The target is the exonuclease VapC9 from Thermoproteaceae.

Target sequence: MPVEYLVDASALYALAAHYDKWIKHREKLAILHLTIYEAGNALWKEARLGRVDWAAASRHLKKVLSSFKVLEDPPLDEVLRVAVERGLTFYDASYAYVAESSGLVLVTQDRELLAKTKGAIDVETLLVRLAAQ

Starting nanobody (numbered sequentially along the chain): QVQLQESGGGLVQAGGSLRLSCAASGRTHLLASMGWFRQAPGTEREFVAAIRWYDGSTYYADSVKGRFTISIDKAKNTVYLQMNSLKPEDTAVYYCAASLGLFLTGKADYWGQGTQVTVSS

Predicted complex (target, then binder):
């Protein structure tokens, strides 16, 4: 089945909180290798601040992350061009580039990335679309 | 779209108590975490307390542990902050925050307008 959606870290955290709402549609959803590192670092930061039981949270995030197809890393020079031209971080530009070059819909909670990526949607919109299928 | 409305702020003497409320309205079914931040004049907004909806876990800044309690009424989509043993250092504008994601950070998805808490010595 073809992938339709690319999920960034901010959207991943929202989907992790609502696993049952999207798991039946997992074949349509993808992440980047970058997403795994962003999720791991976010969890580590929260654990350092005493805001999470990291062992329990890591088991949940591992399950969530393993549910997605992981796409090939984009070329550095193309991502850098997007980052410079649109005023995005290199990490956000990676998502924008992959979504646009592969014809995927980017799913993000980041308002700047929503505005700067053609056709991007938020998690609420994704879940509405999935429920209609 | 979620709207957050704080209430319960005011003036209290040191050693006293206040209870803050934050009612969430709108498209609330996707909220995953809610909590409180505070900001005193000339400082950065700082984390106070959070509750995660999916497992009910609660987390507190070190400065308020043992004195403040966060709780939730799921039927009313309302989060409470019970503040006991208040100190002048707790004086701040308290902001309710909410996120669709697991982590409630200073870049939360939604913010209330704030409620003033003033603790007199």
């Amino acid at each position: 089945m073809p992938v339709e959606y690319l999920v960034d870290a901010s959207a991943l955290y929202a989907l992790a909180a609502h696993y049952d709402k999207w798991i039946k549609h997992r074949e349509k959803l993808a992440i980047l290798h970058l997403t795994i590192y962003e999720a791991g670092n976010a969890l580590w930061k929260e654990a350092r601040l005493g805001r999470v039981d990291w062992a329990a949270a890591s088991r949940h995030l591992k399950k969530v992350l393993s549910s997605f197809k992981v796409l090939e890393d984009p070329p550095l020079d193309e991502v850098l061009r997007v980052a410079v031209e649109r005023g995005l971080t290199f990490y956000d530009a990676s998502y924008a580039y992959v979504a646009e070059s592969s014809g995927l819909v980017l799913v993000t909670q980041d308002r700047e990335l929503l505005a700067k990526t053609k056709g991007a949607i938020d998690v609420e919109t994704l879940l509405v679309r999935l429920a209609a299928q | 779209q979620v709207q957050l409305q704080e209430s319960g702020g005011g003036l209290v003497q040191a050693g006293g108590s206040l209870r803050l409320s934050c009612a969430a309205s709108g498209r609330t079914h996707l909220l995953a975490s809610m909590g409180w931040f505070r900001q005193a004049p000339g400082t950065e907004r700082e984390f106070v307390a959070a509750i995660r909806w999916y497992d009910g876990s609660t987390y507190y800044a070190d400065s308020v542990k043992g004195r403040f309690t966060i709780s939730i009424d799921k039927a009313k989509n309302t989060v409470y902050l019970q503040m006991n043993s208040l100190k002048p250092e707790d004086t701040a504008v308290y902001y309710c925050a909410a996120s669709l994601g697991l982590f409630l950070t200073g870049k939360a998805d939604y913010w209330g307008q704030g409620t003033q808490v003033t603790v007199s010595s």

All structures and outcomes here are computed, so each change in binding is a prediction rather than a measurement.

## Variant 1: L31G/Y110R

The binder's L31, in CDR1, grazes target H18, while its Y110, in CDR3, has no consistent partner. What does L31G/Y110R do to the starting design?

The modelled interaction gets much weaker, and the starting design remains the running best. The variant cannot be placed reliably on the target, so there are no new contacts to read. Both old side chains may support the shape of the loops, but their effects cannot be separated.

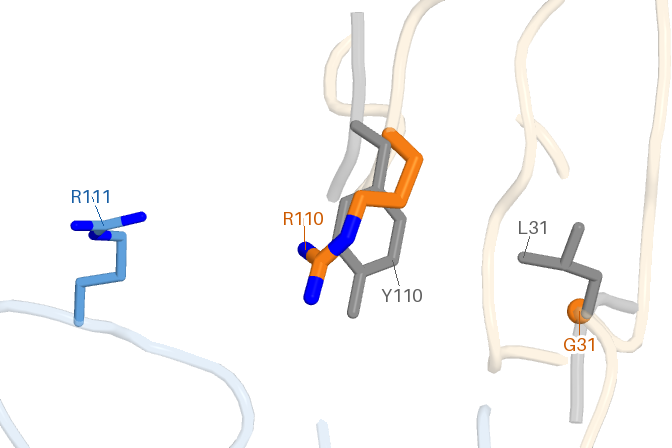
L31G/Y110R is shown with target R111, with old side chains in gray, new ones in orange and target residues in blue. In every panel, a dashed line is a polar contact in that particular model; the discussion ignores those that don't recur across predictions.

## Variant 2: G101R

G101 in CDR3 lightly touches target Y13 and A14. How does the design fare with G101R?

This replacement greatly weakens the modelled interaction and is dropped. No dependable binding arrangement emerges. Glycine fits tight spaces and allows unusual backbone angles, so arginine probably either crowds the target helix or distorts the loop.

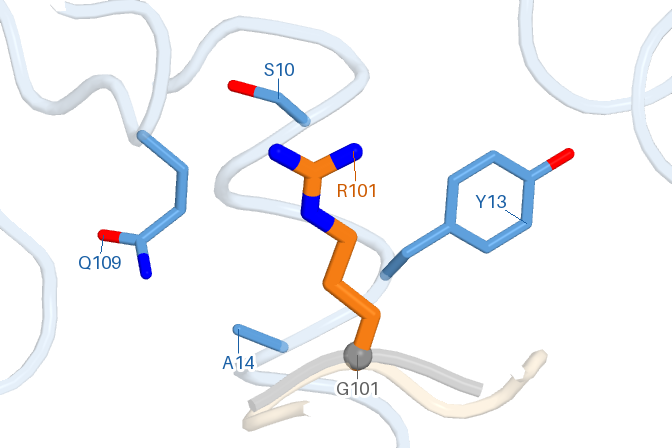
G101R is shown with target S10, Y13, A14 and Q109.

## Variant 3: L102W/F103S

In CDR3, L102 lies against target A16 and A17 and forms a backbone-to-backbone hydrogen bond with target Y13. Its neighbour F103 nestles among target Y13, A42, L43 and E46. What follows from L102W/F103S?

The result is a far weaker modelled interaction, and neither replacement is kept. The complex is too uncertain to interpret. Tryptophan may be too large for its site, while serine would give up the ring that covers a largely nonpolar patch.

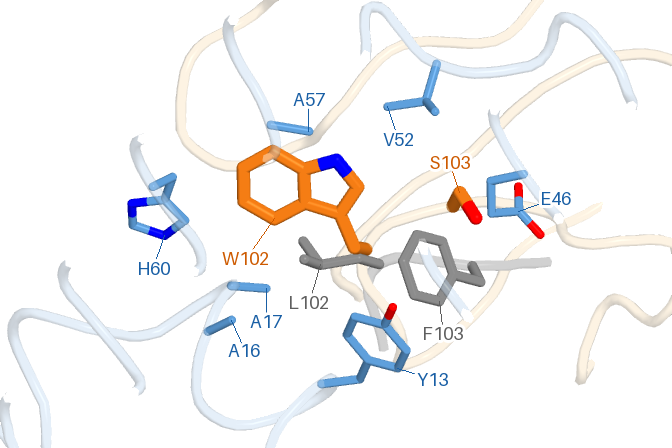
L102W/F103S appears with target Y13, A16, A17, E46, V52, A57 and H60.

## Variant 4: Y54F/L102M

Y54 in CDR2 has no lasting target contact, whereas L102 in CDR3 meets target Y13, A16 and A17. What is the effect of Y54F/L102M?

The modelled interaction gets stronger, making this the running best. F54 now rests on target A17. M102 keeps the backbone bond to target Y13, though not leucine's packing. Losing the hydroxyl may let the ring at 54 settle against alanine's methyl group, but either replacement could supply the gain.

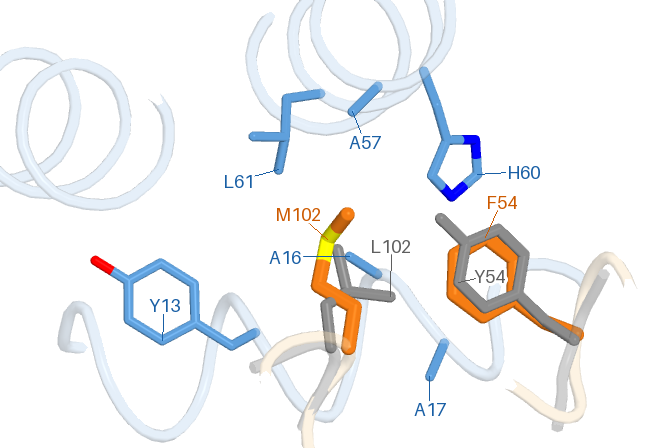
Y54F/L102M is drawn with target Y13, A16, A17, A57, H60 and L61.

## Variant 5: A32P/Y59I

A32 in CDR1 brushes target A17 and H18. Y59 in CDR2 leans on target R51 and V52 and hydrogen-bonds to the backbone of target D53. Where does A32P/Y59I lead?

It leads to a much weaker modelled interaction, so the running best stands. The binder finds no convincing position. Proline restricts the backbone and could misshape CDR1, while isoleucine cannot make tyrosine's hydrogen bond. This pair alone cannot show which matters.

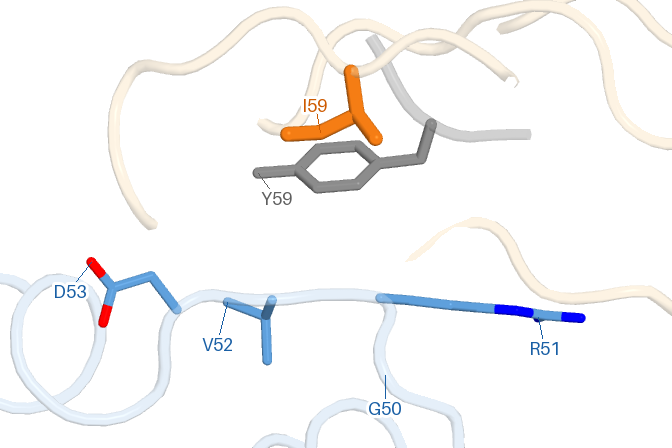
Y59I is shown with target G50, R51, V52 and D53.

## Variant 6: F54L/F103Y

F54 in CDR2 contacts target A17, and F103 in CDR3 contacts target Y13, A42, L43 and E46. How does F54L/F103Y compare with the running best?

The modelled interaction weakens sharply, and both phenylalanines stay. With no trustworthy complex, the cause is uncertain. A hydroxyl at 103 may be costly to bury, or leucine at 54 may fit the target less well than a flat ring.

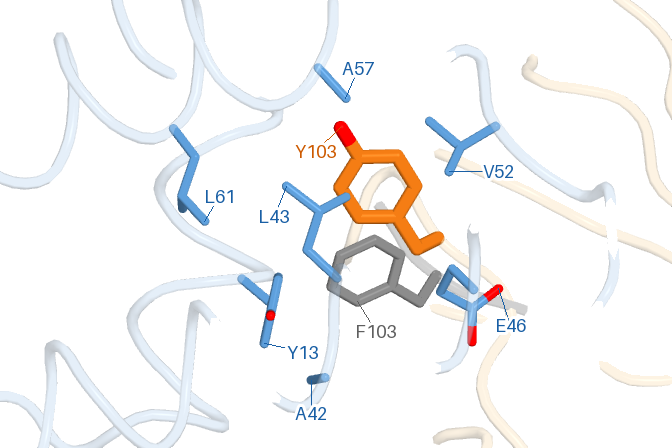
F103Y appears with target Y13, A42, L43, E46, V52, A57 and L61.

## Variant 7: R27F/D109E

R27 in CDR1 lies against target E124 and forms a salt bridge with it, while D109 in CDR3 just reaches target Q109. What happens with R27F/D109E?

The modelled interaction gets weaker, and the pair is set aside. F27 still touches target E124 but cannot pair with its charge, and the binder's E109 only skims target Q109 and R111. The lost salt bridge is a plausible cause, though it is not tested alone.

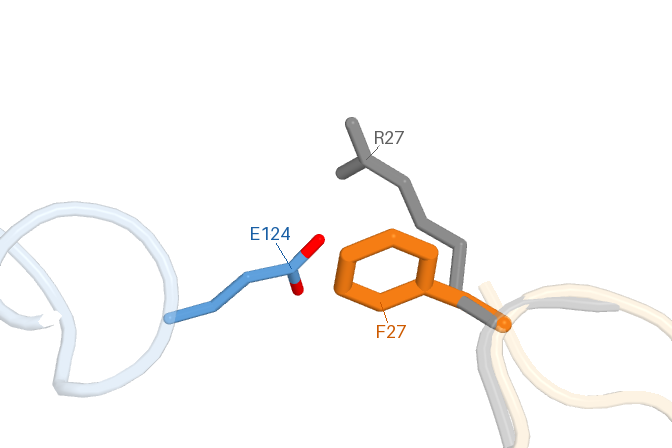
R27F is drawn with target E124.

## Variant 8: Y59N/L104N

Y59 in CDR2 contacts target R51, V52 and the D53 backbone. L104 in CDR3 makes glancing contact with target E46 and R51. What does Y59N/L104N do?

The modelled interaction is essentially unchanged, and the running best is retained. N59 keeps the packing without the bond to target D53, and N104 remains peripheral. Elsewhere, binder H29 gains packing and a hydrogen bond with target E124, and binder F37 meets target R51. Binder R27 and L30 lose their packing against target E124 and K21, respectively. These gains and losses may cancel.

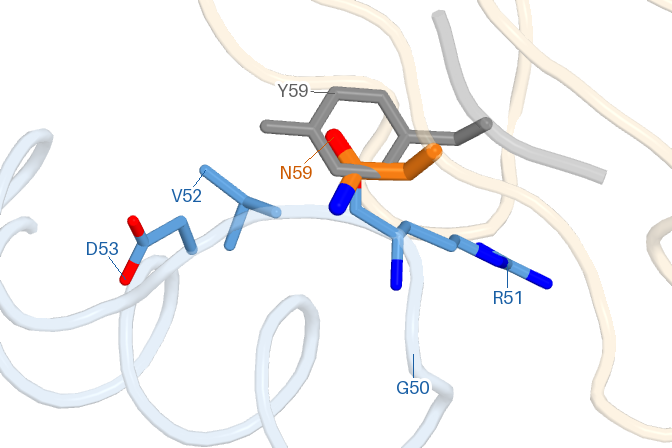
Y59N is shown with target G50, R51, V52 and D53.

## Variant 9: L31F/A32R

In CDR1, L31 and A32 both graze target H18, and A32 also brushes target A17. How does the design respond to L31F/A32R?

Its modelled interaction becomes far weaker, so neither replacement carries forward. No reliable placement is found. Light contact need not mean spare room, and these larger side chains may crowd the target or disturb the binder's own loops.

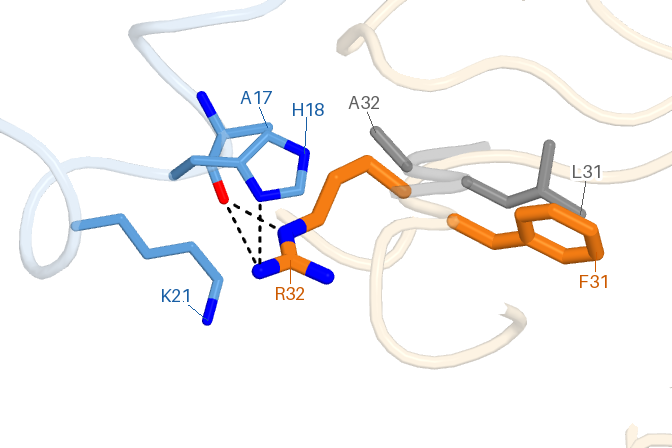
L31F/A32R appears with target A17, H18 and K21.

## Variant 10: Y59R/T105Y

Y59 in CDR2 rests on target R51 and V52 and bonds to the target's D53 backbone, while T105 in CDR3 skims target E46 and R51. What comes of Y59R/T105Y?

A weaker modelled interaction results, leaving the running best in place. R59 keeps the packing but loses the hydrogen bond, and Y105 lies against target E46. Binder F37 also gains contact with target R51, as does binder M102 with target A16 and H60. Repulsion between R59 and target R51, or the bulk of Y105, may outweigh these additions.

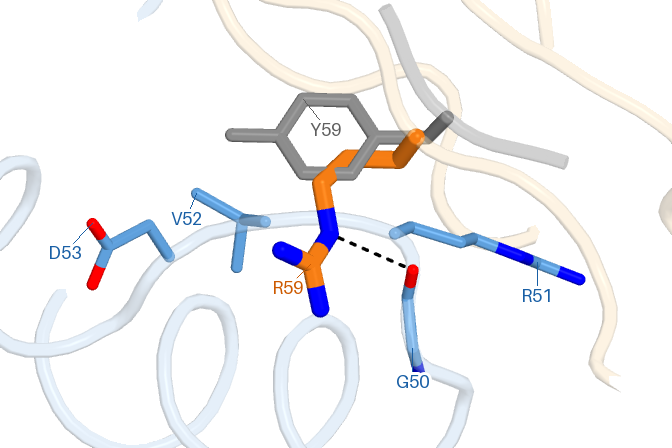
Y59R is drawn with target G50, R51, V52 and D53.

## Variant 11: A32S/D109S

A32 in CDR1 has faint contact with target A17 and H18, as D109 in CDR3 has with target Q109. What is the outcome of A32S/D109S?

The modelled interaction strengthens, and both serines join the running best. S32 touches the same residues just as lightly, and S109 has no regular partner. The new contacts lie elsewhere: binder H29 packs and hydrogen-bonds with target E124, and the backbone of binder L100 bonds to target H18. This suggests that the loops settle differently, through either replacement or both.

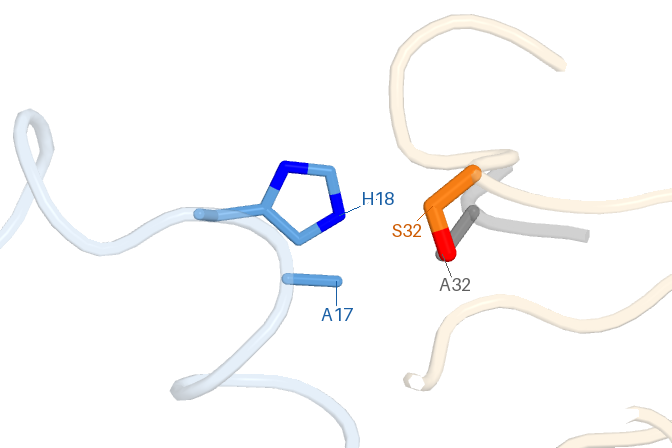
A32S is shown with target A17 and H18.

## Variant 12: Y59I/L100F

Y59 in CDR2 now lies against target R51, V52 and D53, bonding to the backbone of the last. L100 in CDR3 bonds through its own backbone to target H18. How does Y59I/L100F fare?

With a stronger modelled interaction, it becomes the running best. I59 keeps target R51 and V52 but releases D53, and F100 retains the backbone bond. Binder T105 gains a hydrogen bond to target E46, while binder L30 leaves target K21.

The bond to target D53 thus appears dispensable, although neither replacement can take sole credit. Y59I also occurs in variant 5, which points to proline as the likelier problem there, albeit in a different background.

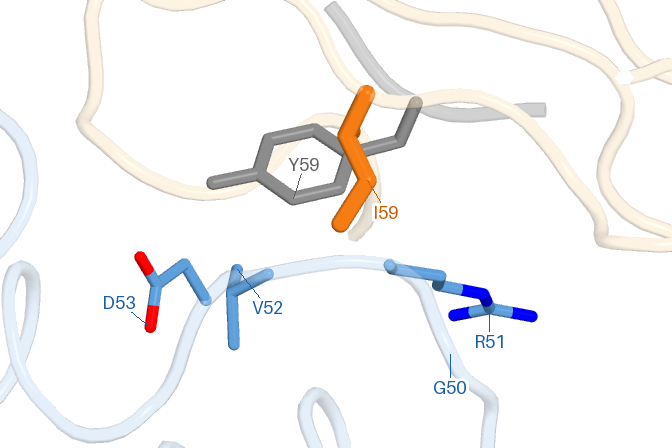
Y59I appears with target G50, R51, V52 and D53.

## Variant 13: M102L/T105S

In CDR3, M102 sits against target Y13 and A16 and shares a backbone hydrogen bond with that tyrosine, while T105 bonds to target E46. What does M102L/T105S bring?

The modelled interaction gets much weaker, and the variant is discarded. L102 touches target A16, A17 and L61 but lacks the backbone bond, whereas S105 still bonds to target E46. Binder K107 also loses its packing against target S10 and Q109, suggesting that CDR3 shifts. Leucine makes the backbone bond in the starting design, so the trouble may lie in its new surroundings or in losing threonine's methyl group.

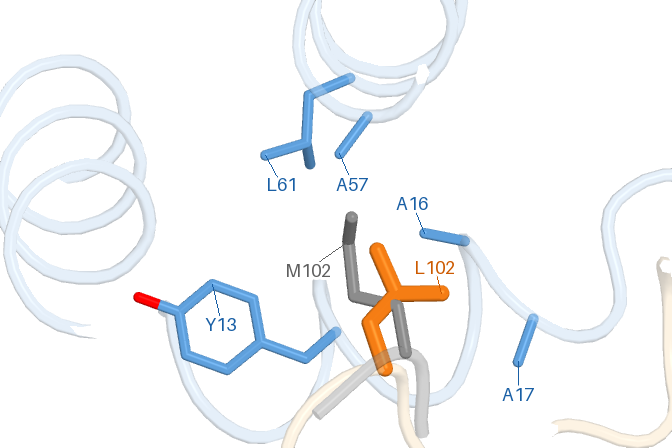
M102L is drawn with target Y13, A16, A17, A57 and L61.

## Variant 14: H29K/M102I

H29 in CDR1 packs and hydrogen-bonds with target E124, and M102 in CDR3 engages target Y13 and A16. What results from H29K/M102I?

The modelled interaction stays about level, so the running best does not change. K29 hardly reaches target E124 despite its opposite charge. I102 keeps the backbone bond and lies against target Y13, A16 and A17. Its added packing may offset the hydrogen bond lost at 29, or both effects may be small.

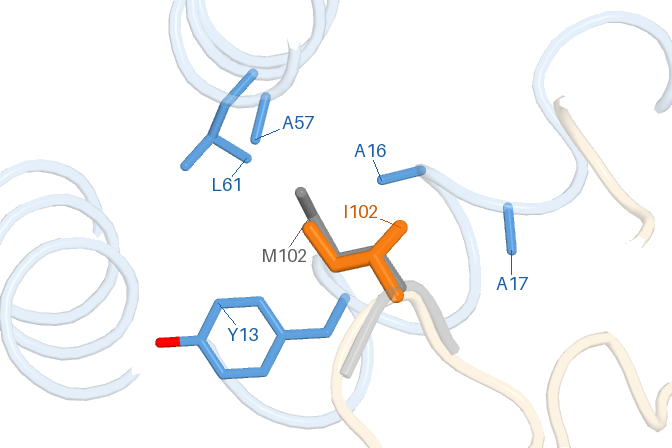
M102I is shown with target Y13, A16, A17, A57 and L61.

## Variant 15: F100I

F100 in CDR3 hydrogen-bonds through its backbone to target H18. What does F100I do?

The modelled interaction gets stronger, and the replacement is kept. I100 preserves that bond and adds packing against target A14. The gain belongs to this single replacement, probably because a compact, branched side chain fits against the helix better than the ring does.

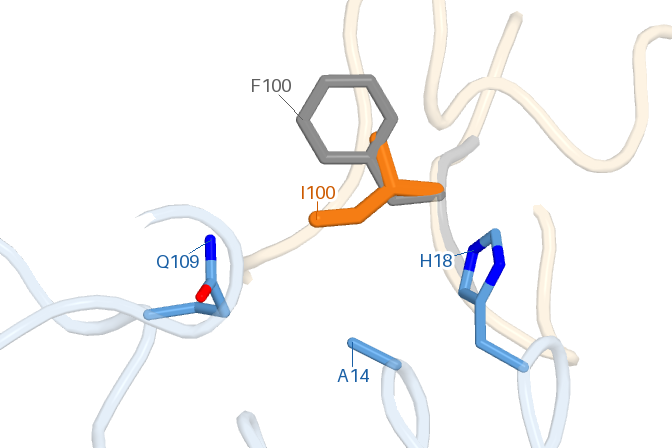
F100I appears with target A14, H18 and Q109.

## What VapC9 wants from a binder

Variant 15 is the best design overall. It carries A32S/Y54F/Y59I/L100I/L102M/D109S, has a confidently predicted interface, and shows a far stronger modelled interaction than the start.

Final sequence: QVQLQESGGGLVQAGGSLRLSCAASGRTHLLSSMGWFRQAPGTEREFVAAIRWFDGSTIYADSVKGRFTISIDKAKNTVYLQMNSLKPEDTAVYYCAASIGMFLTGKASYWGQGTQVTVSS

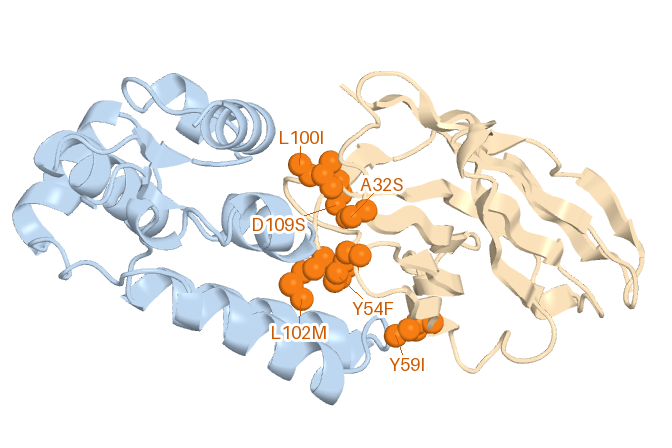
The whole final complex is shown with the target in pale blue, the binder in pale orange and side chains that differ from the start as orange spheres.

The predictions favor a closely fitting, nonpolar stretch of CDR3. This means isoleucine at 100 against target A14, glycine at 101, and phenylalanine at 103 among target Y13, A42, L43, E46 and V52. Methionine, or perhaps isoleucine, suits 102. Backbone hydrogen bonds tie this stretch to target Y13 and H18, while binder T105 bonds to target E46 and binder K107 forms a salt bridge with target D110.

In CDR1, the favored design pairs R27 and H29 with target E124 and lays L30 against target H18, E124 and L127. In CDR2, F54 covers target A17 and I59 meets target R51 and V52, with framework F37 and F47 also resting on that arginine. Serines at binder positions 32 and 109 are favored as a pair.

The predictions argue against arginine at binder position 101. Less certainly, because the replacements come in pairs, they also disfavor losing the charge at 27, glycine or phenylalanine at 31, proline or arginine at 32, arginine at 59, tryptophan at 102, and serine or tyrosine at 103. Even conservative CDR3 replacements can carry a large predicted cost, as with M102L/T105S, where the backbone bond to target Y13 is lost.